The target was a bacterial protein annotated as Twin-arginine translocation pathway signal.

Target sequence: MKRVLRAGLVSLSVLAAVCPVRAADESASAAYRLRLYHLHTGERIDVIYRVGDRYLPEPVAELDHFLRDHRTGDIKDYDLKEFDLLHDLLVKLGRPDGEIDIVCGYRTPWSNNYLRQHGHGVAEHSQHMEAKAIDIRIPGVSSAVVRDAALSLQRGGVGYYAQSDFVHVDVGRVRQW

Starting binder: DEELEKLMDELDIAFYRNVYRLVRERGLEPLLDDPEFLKIAKEKEIAFMAAVEKEYRKLKGEDDGQ

All structures and effects on binding were predicted by computer rather than measured.

With E2S and I13S in place, predicted binding was far weaker than for the parent, the starting design. Both mutations lay in the binder's first helix, where Glu2 had rested against target Gln163 and Ile13 against target Leu39 and His40. The variant could not be placed reliably, so its contacts were unknown. Small, polar serine probably covered less of that surface than isoleucine.

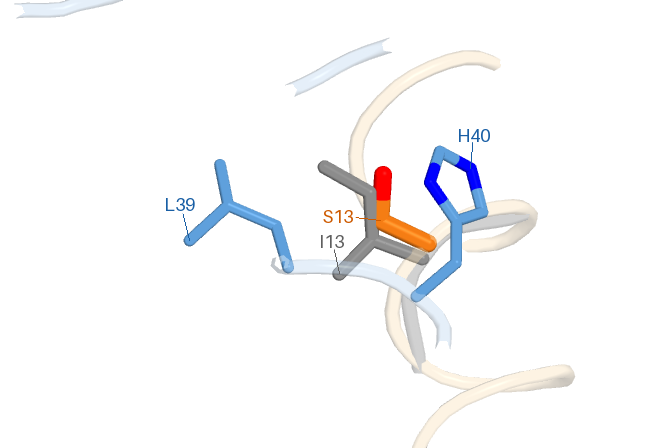
I13S overlaid on the parent's pose near Leu39 and His40, with the old side chain gray, the new one orange and target residues blue. Throughout, dashed lines are the polar contacts of just the one model drawn; some don't hold up in repeat predictions, and the text doesn't count them.

Predicted affinity after I13P and I46F stood far below the parent's, again without a dependable pose. Proline lacks a backbone amide hydrogen and may have distorted the first helix. In the third helix, phenylalanine added bulk where Ile46 had met target Trp110 and Tyr114. Either could have been responsible.

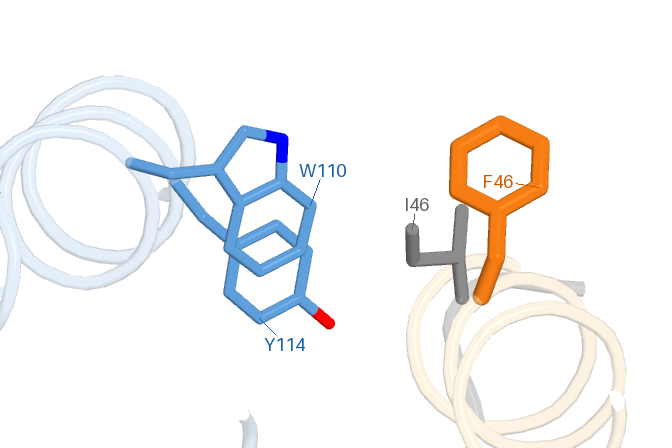
I46F overlaid on the parent's pose beside target Trp110 and Tyr114.

The step combining E2M and R24E was predicted to bind about as strongly as the parent, which was retained. Met2 still touched target Gln163. Binder Arg24 had made a salt bridge with target Glu43 and a hydrogen bond to the Thr41 backbone; Glu24 lost both and put a negative charge near Glu43. Binder Arg17 also lost its bond to the target's Leu39 backbone. Perhaps removing the repulsion between Arg24 and target Arg68 compensated, or perhaps Met2 did.

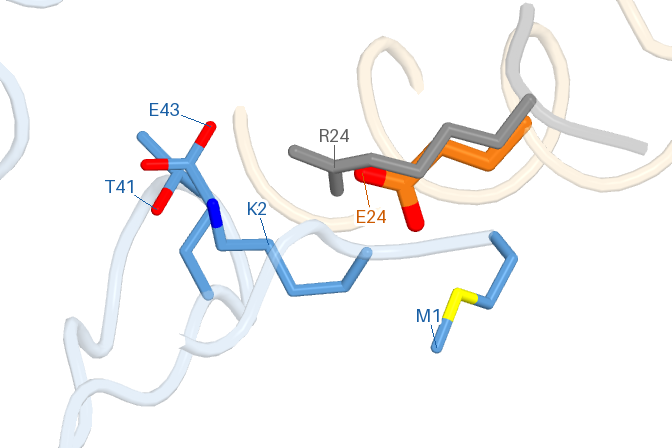
R24E with target Thr41 and Glu43, as well as Met1 and Lys2.

In models of the complex, the D12Q and E45V variant bound far less favorably than the parent and had no trustworthy placement. Binder Asp12 and Glu45 had each formed a salt bridge with target Arg71. Asp12 had also hydrogen-bonded to target His40, and Glu45 had lain against Tyr114. Removing both negative charges at once may have left Arg71 poorly compensated.

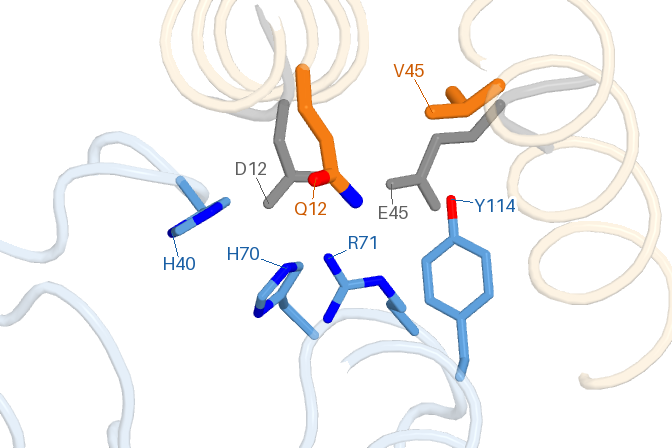
D12Q and E45V overlaid on the parent's pose near target His40, His70, Arg71 and Tyr114.

The computed interaction of the E2K and R24A variant lost much strength against the parent, and its pose was uncertain. Alanine could not reproduce Arg24's bonds to target Thr41 and Glu43, but their loss had been tolerated with R24E. The charge reversal beside target Gln163 may have contributed, though the known contacts did not explain the result.

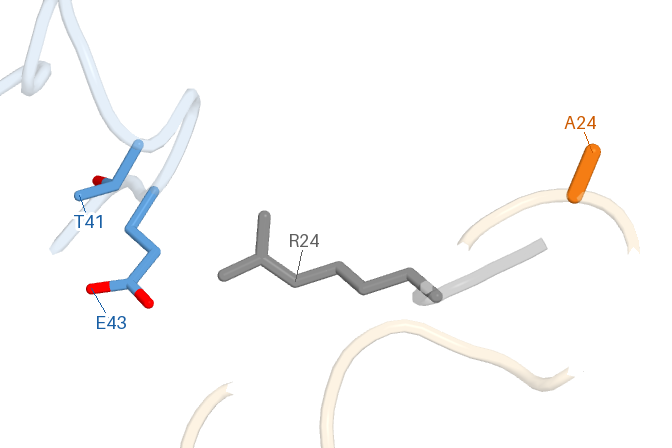
R24A overlaid on the parent's pose near target Thr41 and Glu43.

With E5T and Y16T, modelled binding was much weaker than the parent's. Binder position 5 only grazed the target before and after. Tyr16, however, had spread its ring across target His40, His70 and Arg71, whereas Thr16 reached only His40. Binder Lys42 also came up against the like-charged Arg71. The loss of broad aromatic contact was the likeliest cause.

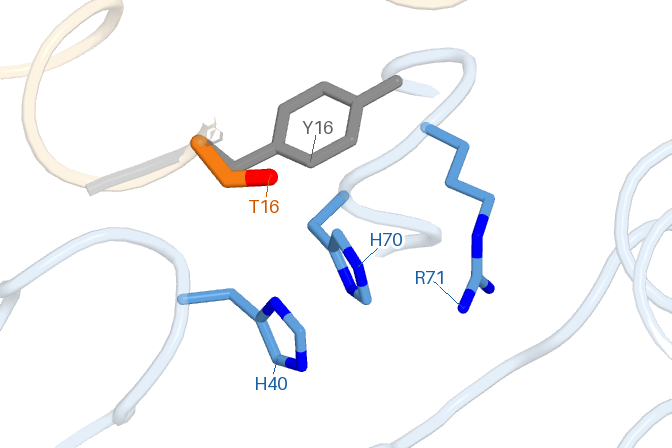
Y16T with target His40, His70 and Arg71.

Expected affinity after D9Q and D33Y fell far below the parent's, and the model could not position the binder with confidence. Binder Asp9 had hydrogen-bonded to target His120 and Ser164, and Asp33, in the second helix, to His65. Larger, neutral side chains may have fitted these polar sites poorly, but their effects could not be separated.

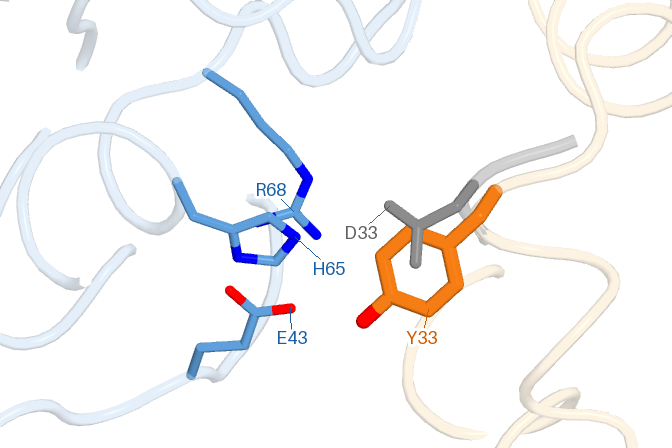
D33Y overlaid on the parent's pose near target Glu43, His65 and Arg68.

A binder carrying I13S and M49K was predicted to bind far more weakly than the parent, with no reliable pose. Met49, in the third helix, had only brushed target Tyr114. Since I13S had now accompanied a large drop with different partners, suspicion fell on lost packing against target Leu39 and His40, though the new lysine could also have mattered.

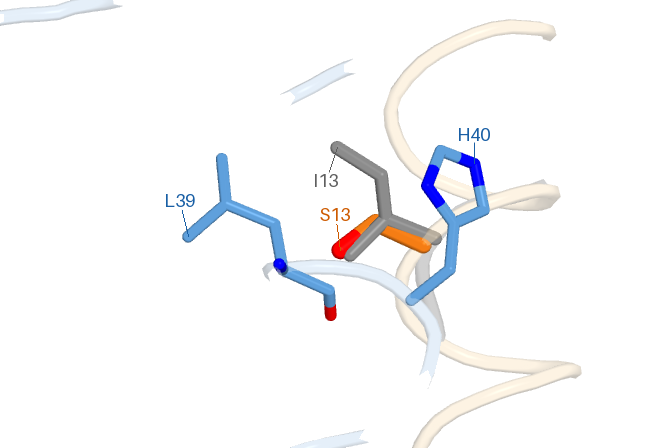
I13S overlaid on the parent's pose beside target Leu39 and His40.

The modelled E2H and Y16E variant bound much less favorably than the parent. His2 kept the contact with target Gln163. Glu16 looked well connected, hydrogen-bonding to target His40 and His70 and forming a salt bridge with Arg71. Yet binder Asp12 lost its own bonds to His40 and Arg71, Arg17 lost its bond to target Tyr37, and Lys42 approached Arg71's positive charge. The new carboxylate apparently competed with Asp12 while giving up the ring's broad packing.

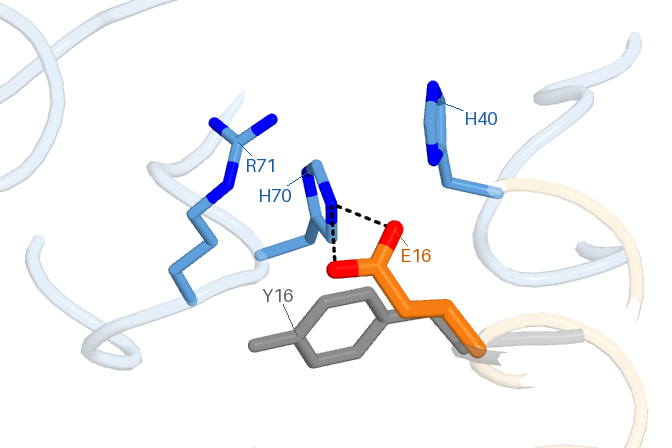
Y16E with target His40, His70 and Arg71.

The predicted interaction after E2Y and L38D lost a great deal of strength against the parent, leaving the binding geometry unresolved. Tyrosine added bulk near target Gln163, while aspartate replaced the third-helix leucine that had leaned on target Thr72. Burying a charge there would probably have been costly.

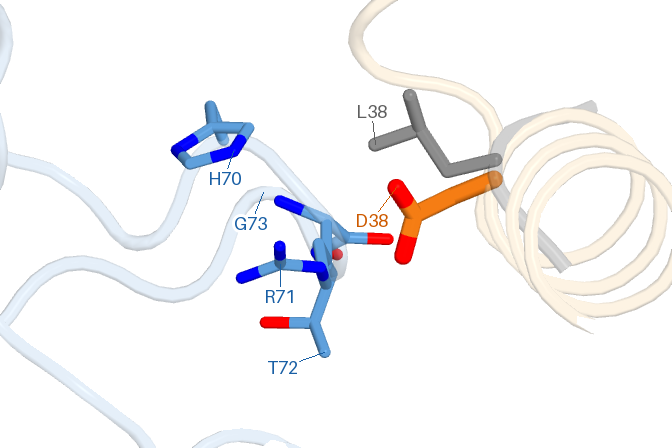
L38D overlaid on the parent's pose near target His70, Arg71, Thr72 and Gly73.

With Y16W and K42F in place, predicted binding was stronger than for the parent, and this variant became the new parent. Trp16 covered the same target residues, His40, His70 and Arg71, with a larger ring system. Binder Lys42 had touched only target Trp110, whereas Phe42 also reached Arg71, Ser111 and Tyr114, although binder Ile46 lost touch with Trp110. Aromatic faces pack well against other rings and arginine's flat guanidinium group, and a positive charge near Arg71 was gone. Either mutation, or both, could have supplied the gain.

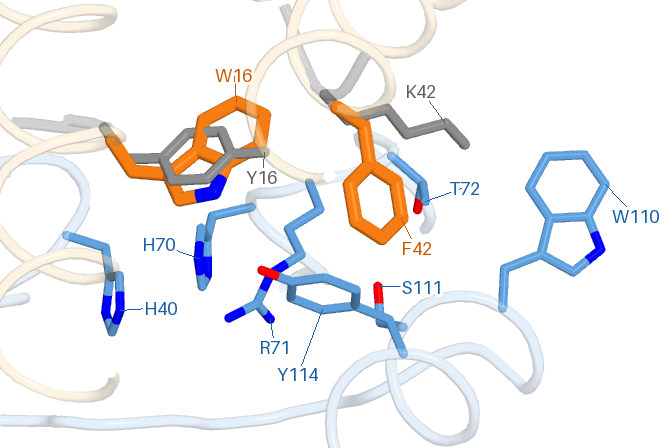
Y16W and K42F among target His40, His70, Arg71, Thr72, Trp110, Ser111 and Tyr114.

Computed affinity after D1E and Y20K stood far below that of the new parent. The binder's first residue had no lasting target contact in either form. Lys20, in the first helix, preserved Tyr20's contact with target Thr41 and its hydrogen bond to the His70 backbone. However, it no longer packed against His70 and brought a positive charge near target Arg68, which together probably explained the drop.

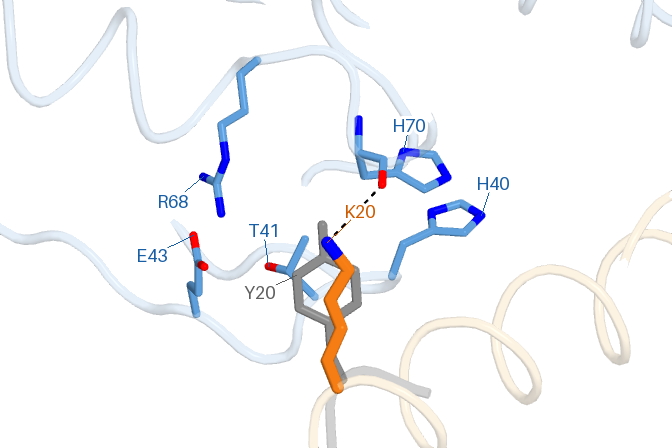
Y20K with target His40, Thr41, Glu43, Arg68 and His70.

The step pairing I13M and L38Q was predicted to bind far more weakly than the parent. Met13 still met target Leu39 and His40, and Gln38 still met Thr72. Binder Asp33 even regained its bond to target His65, and Phe42 reached Thr72. The contacts therefore did not explain the loss, though methionine's flexibility or glutamine's polarity may have played a part.

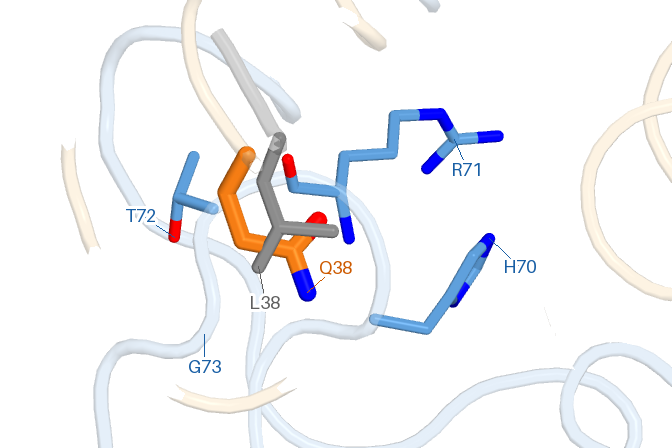
L38Q beside target His70, Arg71, Thr72 and Gly73.

In the modelled complex, the L38I and F42I variant bound less favorably than the parent. Ile38 maintained the contact with target Thr72. Ile42 retained target Arg71 and Trp110 but fell short of Ser111 and Tyr114, and binder Tyr20 stopped packing against target His70. This suggested that position 42 benefited from a ring's reach as well as its hydrophobicity.

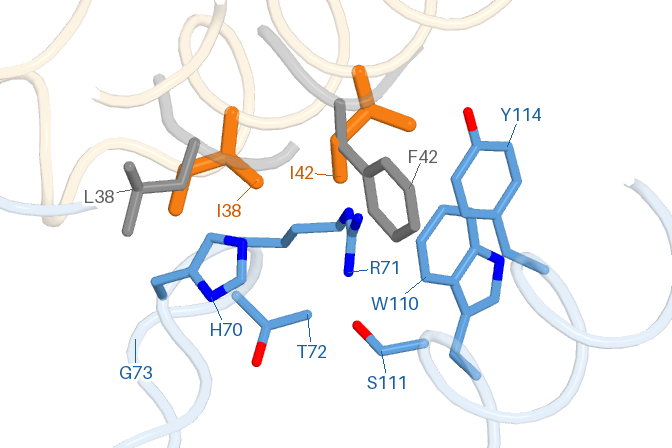
F42I and L38I near target His70 through Gly73, Trp110, Ser111 and Tyr114.

The predicted interaction of the L38Y and E45F variant gained strength over the parent, and both mutations were carried forward. Tyr38 extended the contact from target Thr72 to Gly73, and binder Phe42 now touched Thr72 too. Phe45 gave up the salt bridge to target Arg71 but stayed against Tyr114. Added aromatic surface seemed to outweigh that loss, perhaps because Asp12 still paired with Arg71, unlike in the earlier D12Q and E45V variant.

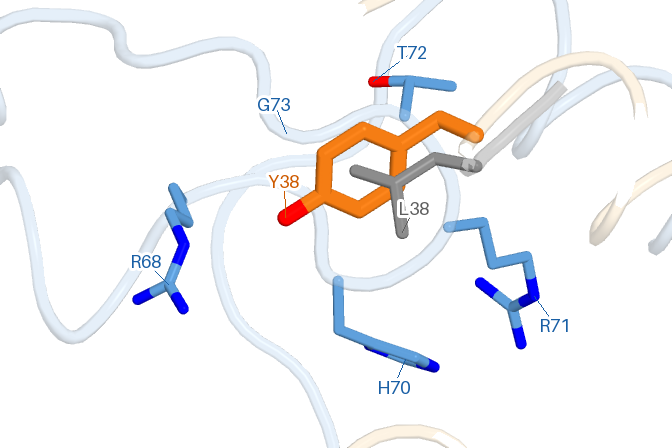
L38Y with target Arg68, His70, Arg71, Thr72 and Gly73.

With W16G and Y20F, expected binding was far weaker than for this parent. Gly16 scarcely met target His40 and lost His70 and Arg71 altogether; glycine also tends to destabilize helices. Phe20, lacking the hydroxyl, kept target Thr41 but lost both packing and hydrogen bonding with His70. Binder Phe42 came away from target Thr72, Trp110 and Ser111. New contacts, including a hydrogen bond from binder Tyr38 to target Arg68, evidently did not compensate.

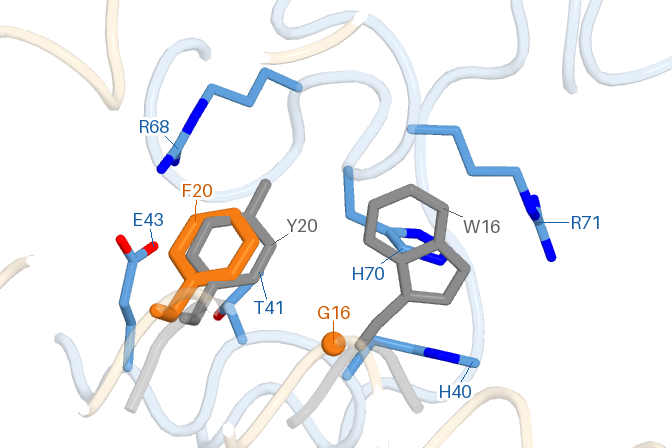
Y20F and W16G with target His40, Thr41, Glu43, Arg68, His70 and Arg71.

Predicted affinity after D9S and I13S stood below the parent's. Ser9 lost the hydrogen bond to target Ser164. Ser13 exchanged packing on target Leu39 and His40 for a hydrogen bond to His40, while binder Asp12 lost its bond to that histidine and Arg17 its bond to target Tyr37. As with Y16E, a new polar contact seemed to displace existing ones.

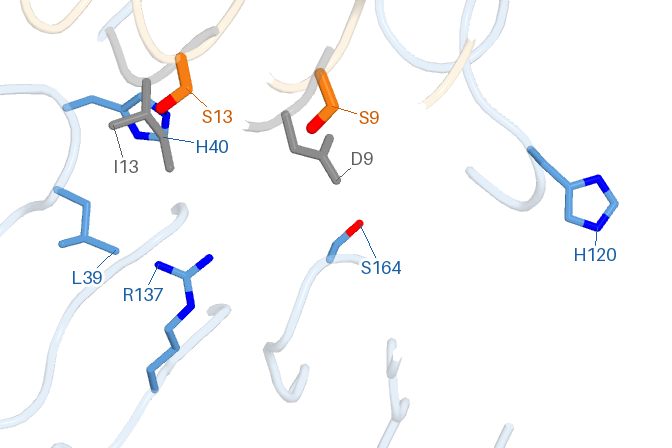
I13S and D9S near target Leu39, His40, His120, Arg137 and Ser164.

The best design overall carried Y16W, L38Y, K42F and E45F. It was predicted to bind far more strongly than the starting design, with a confidently modelled interface.

Final binder: DEELEKLMDELDIAFWRNVYRLVRERGLEPLLDDPEFYKIAFEKFIAFMAAVEKEYRKLKGEDDGQ

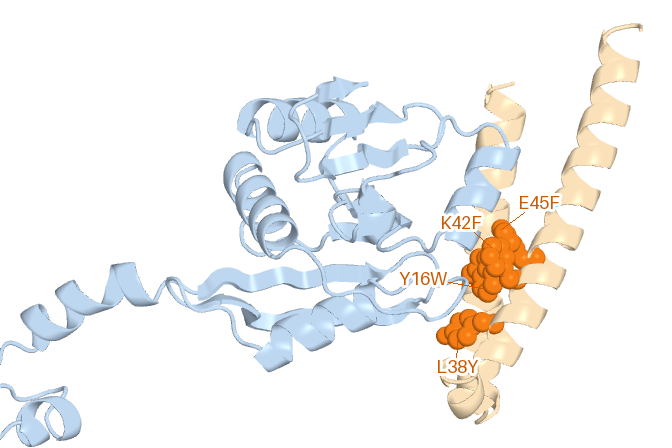
The whole final complex, with the target pale blue, the binder pale orange and side chains that differ from the start as orange spheres.

The predictions favored aromatic coverage of the target's loops around His40 and Arg71 and of its helix bearing Trp110 and Tyr114. In the binder's first helix, that meant a large ring at position 16, tyrosine at 20 for packing and a backbone hydrogen bond, and isoleucine at 13. Polar contacts framed these: Asp12 with target His40 and Arg71, Arg17 with Tyr37 and the Leu39 and His40 backbone, and Asp9 with Ser164. In the third helix, the models favored Tyr38 over target Thr72 and Gly73, Phe42 between Arg71 and Trp110, and Phe45 and Ile46 against Tyr114. Arg24's salt bridge appeared less essential.

The predictions argued against small or charged residues at binder position 16, serine or proline at 13, positive charge near target Arg68, and removing both acidic partners of Arg71. New hydrogen bonds were poor compensation for lost packing. Because every step paired mutations, these preferences for individual positions remained inferences.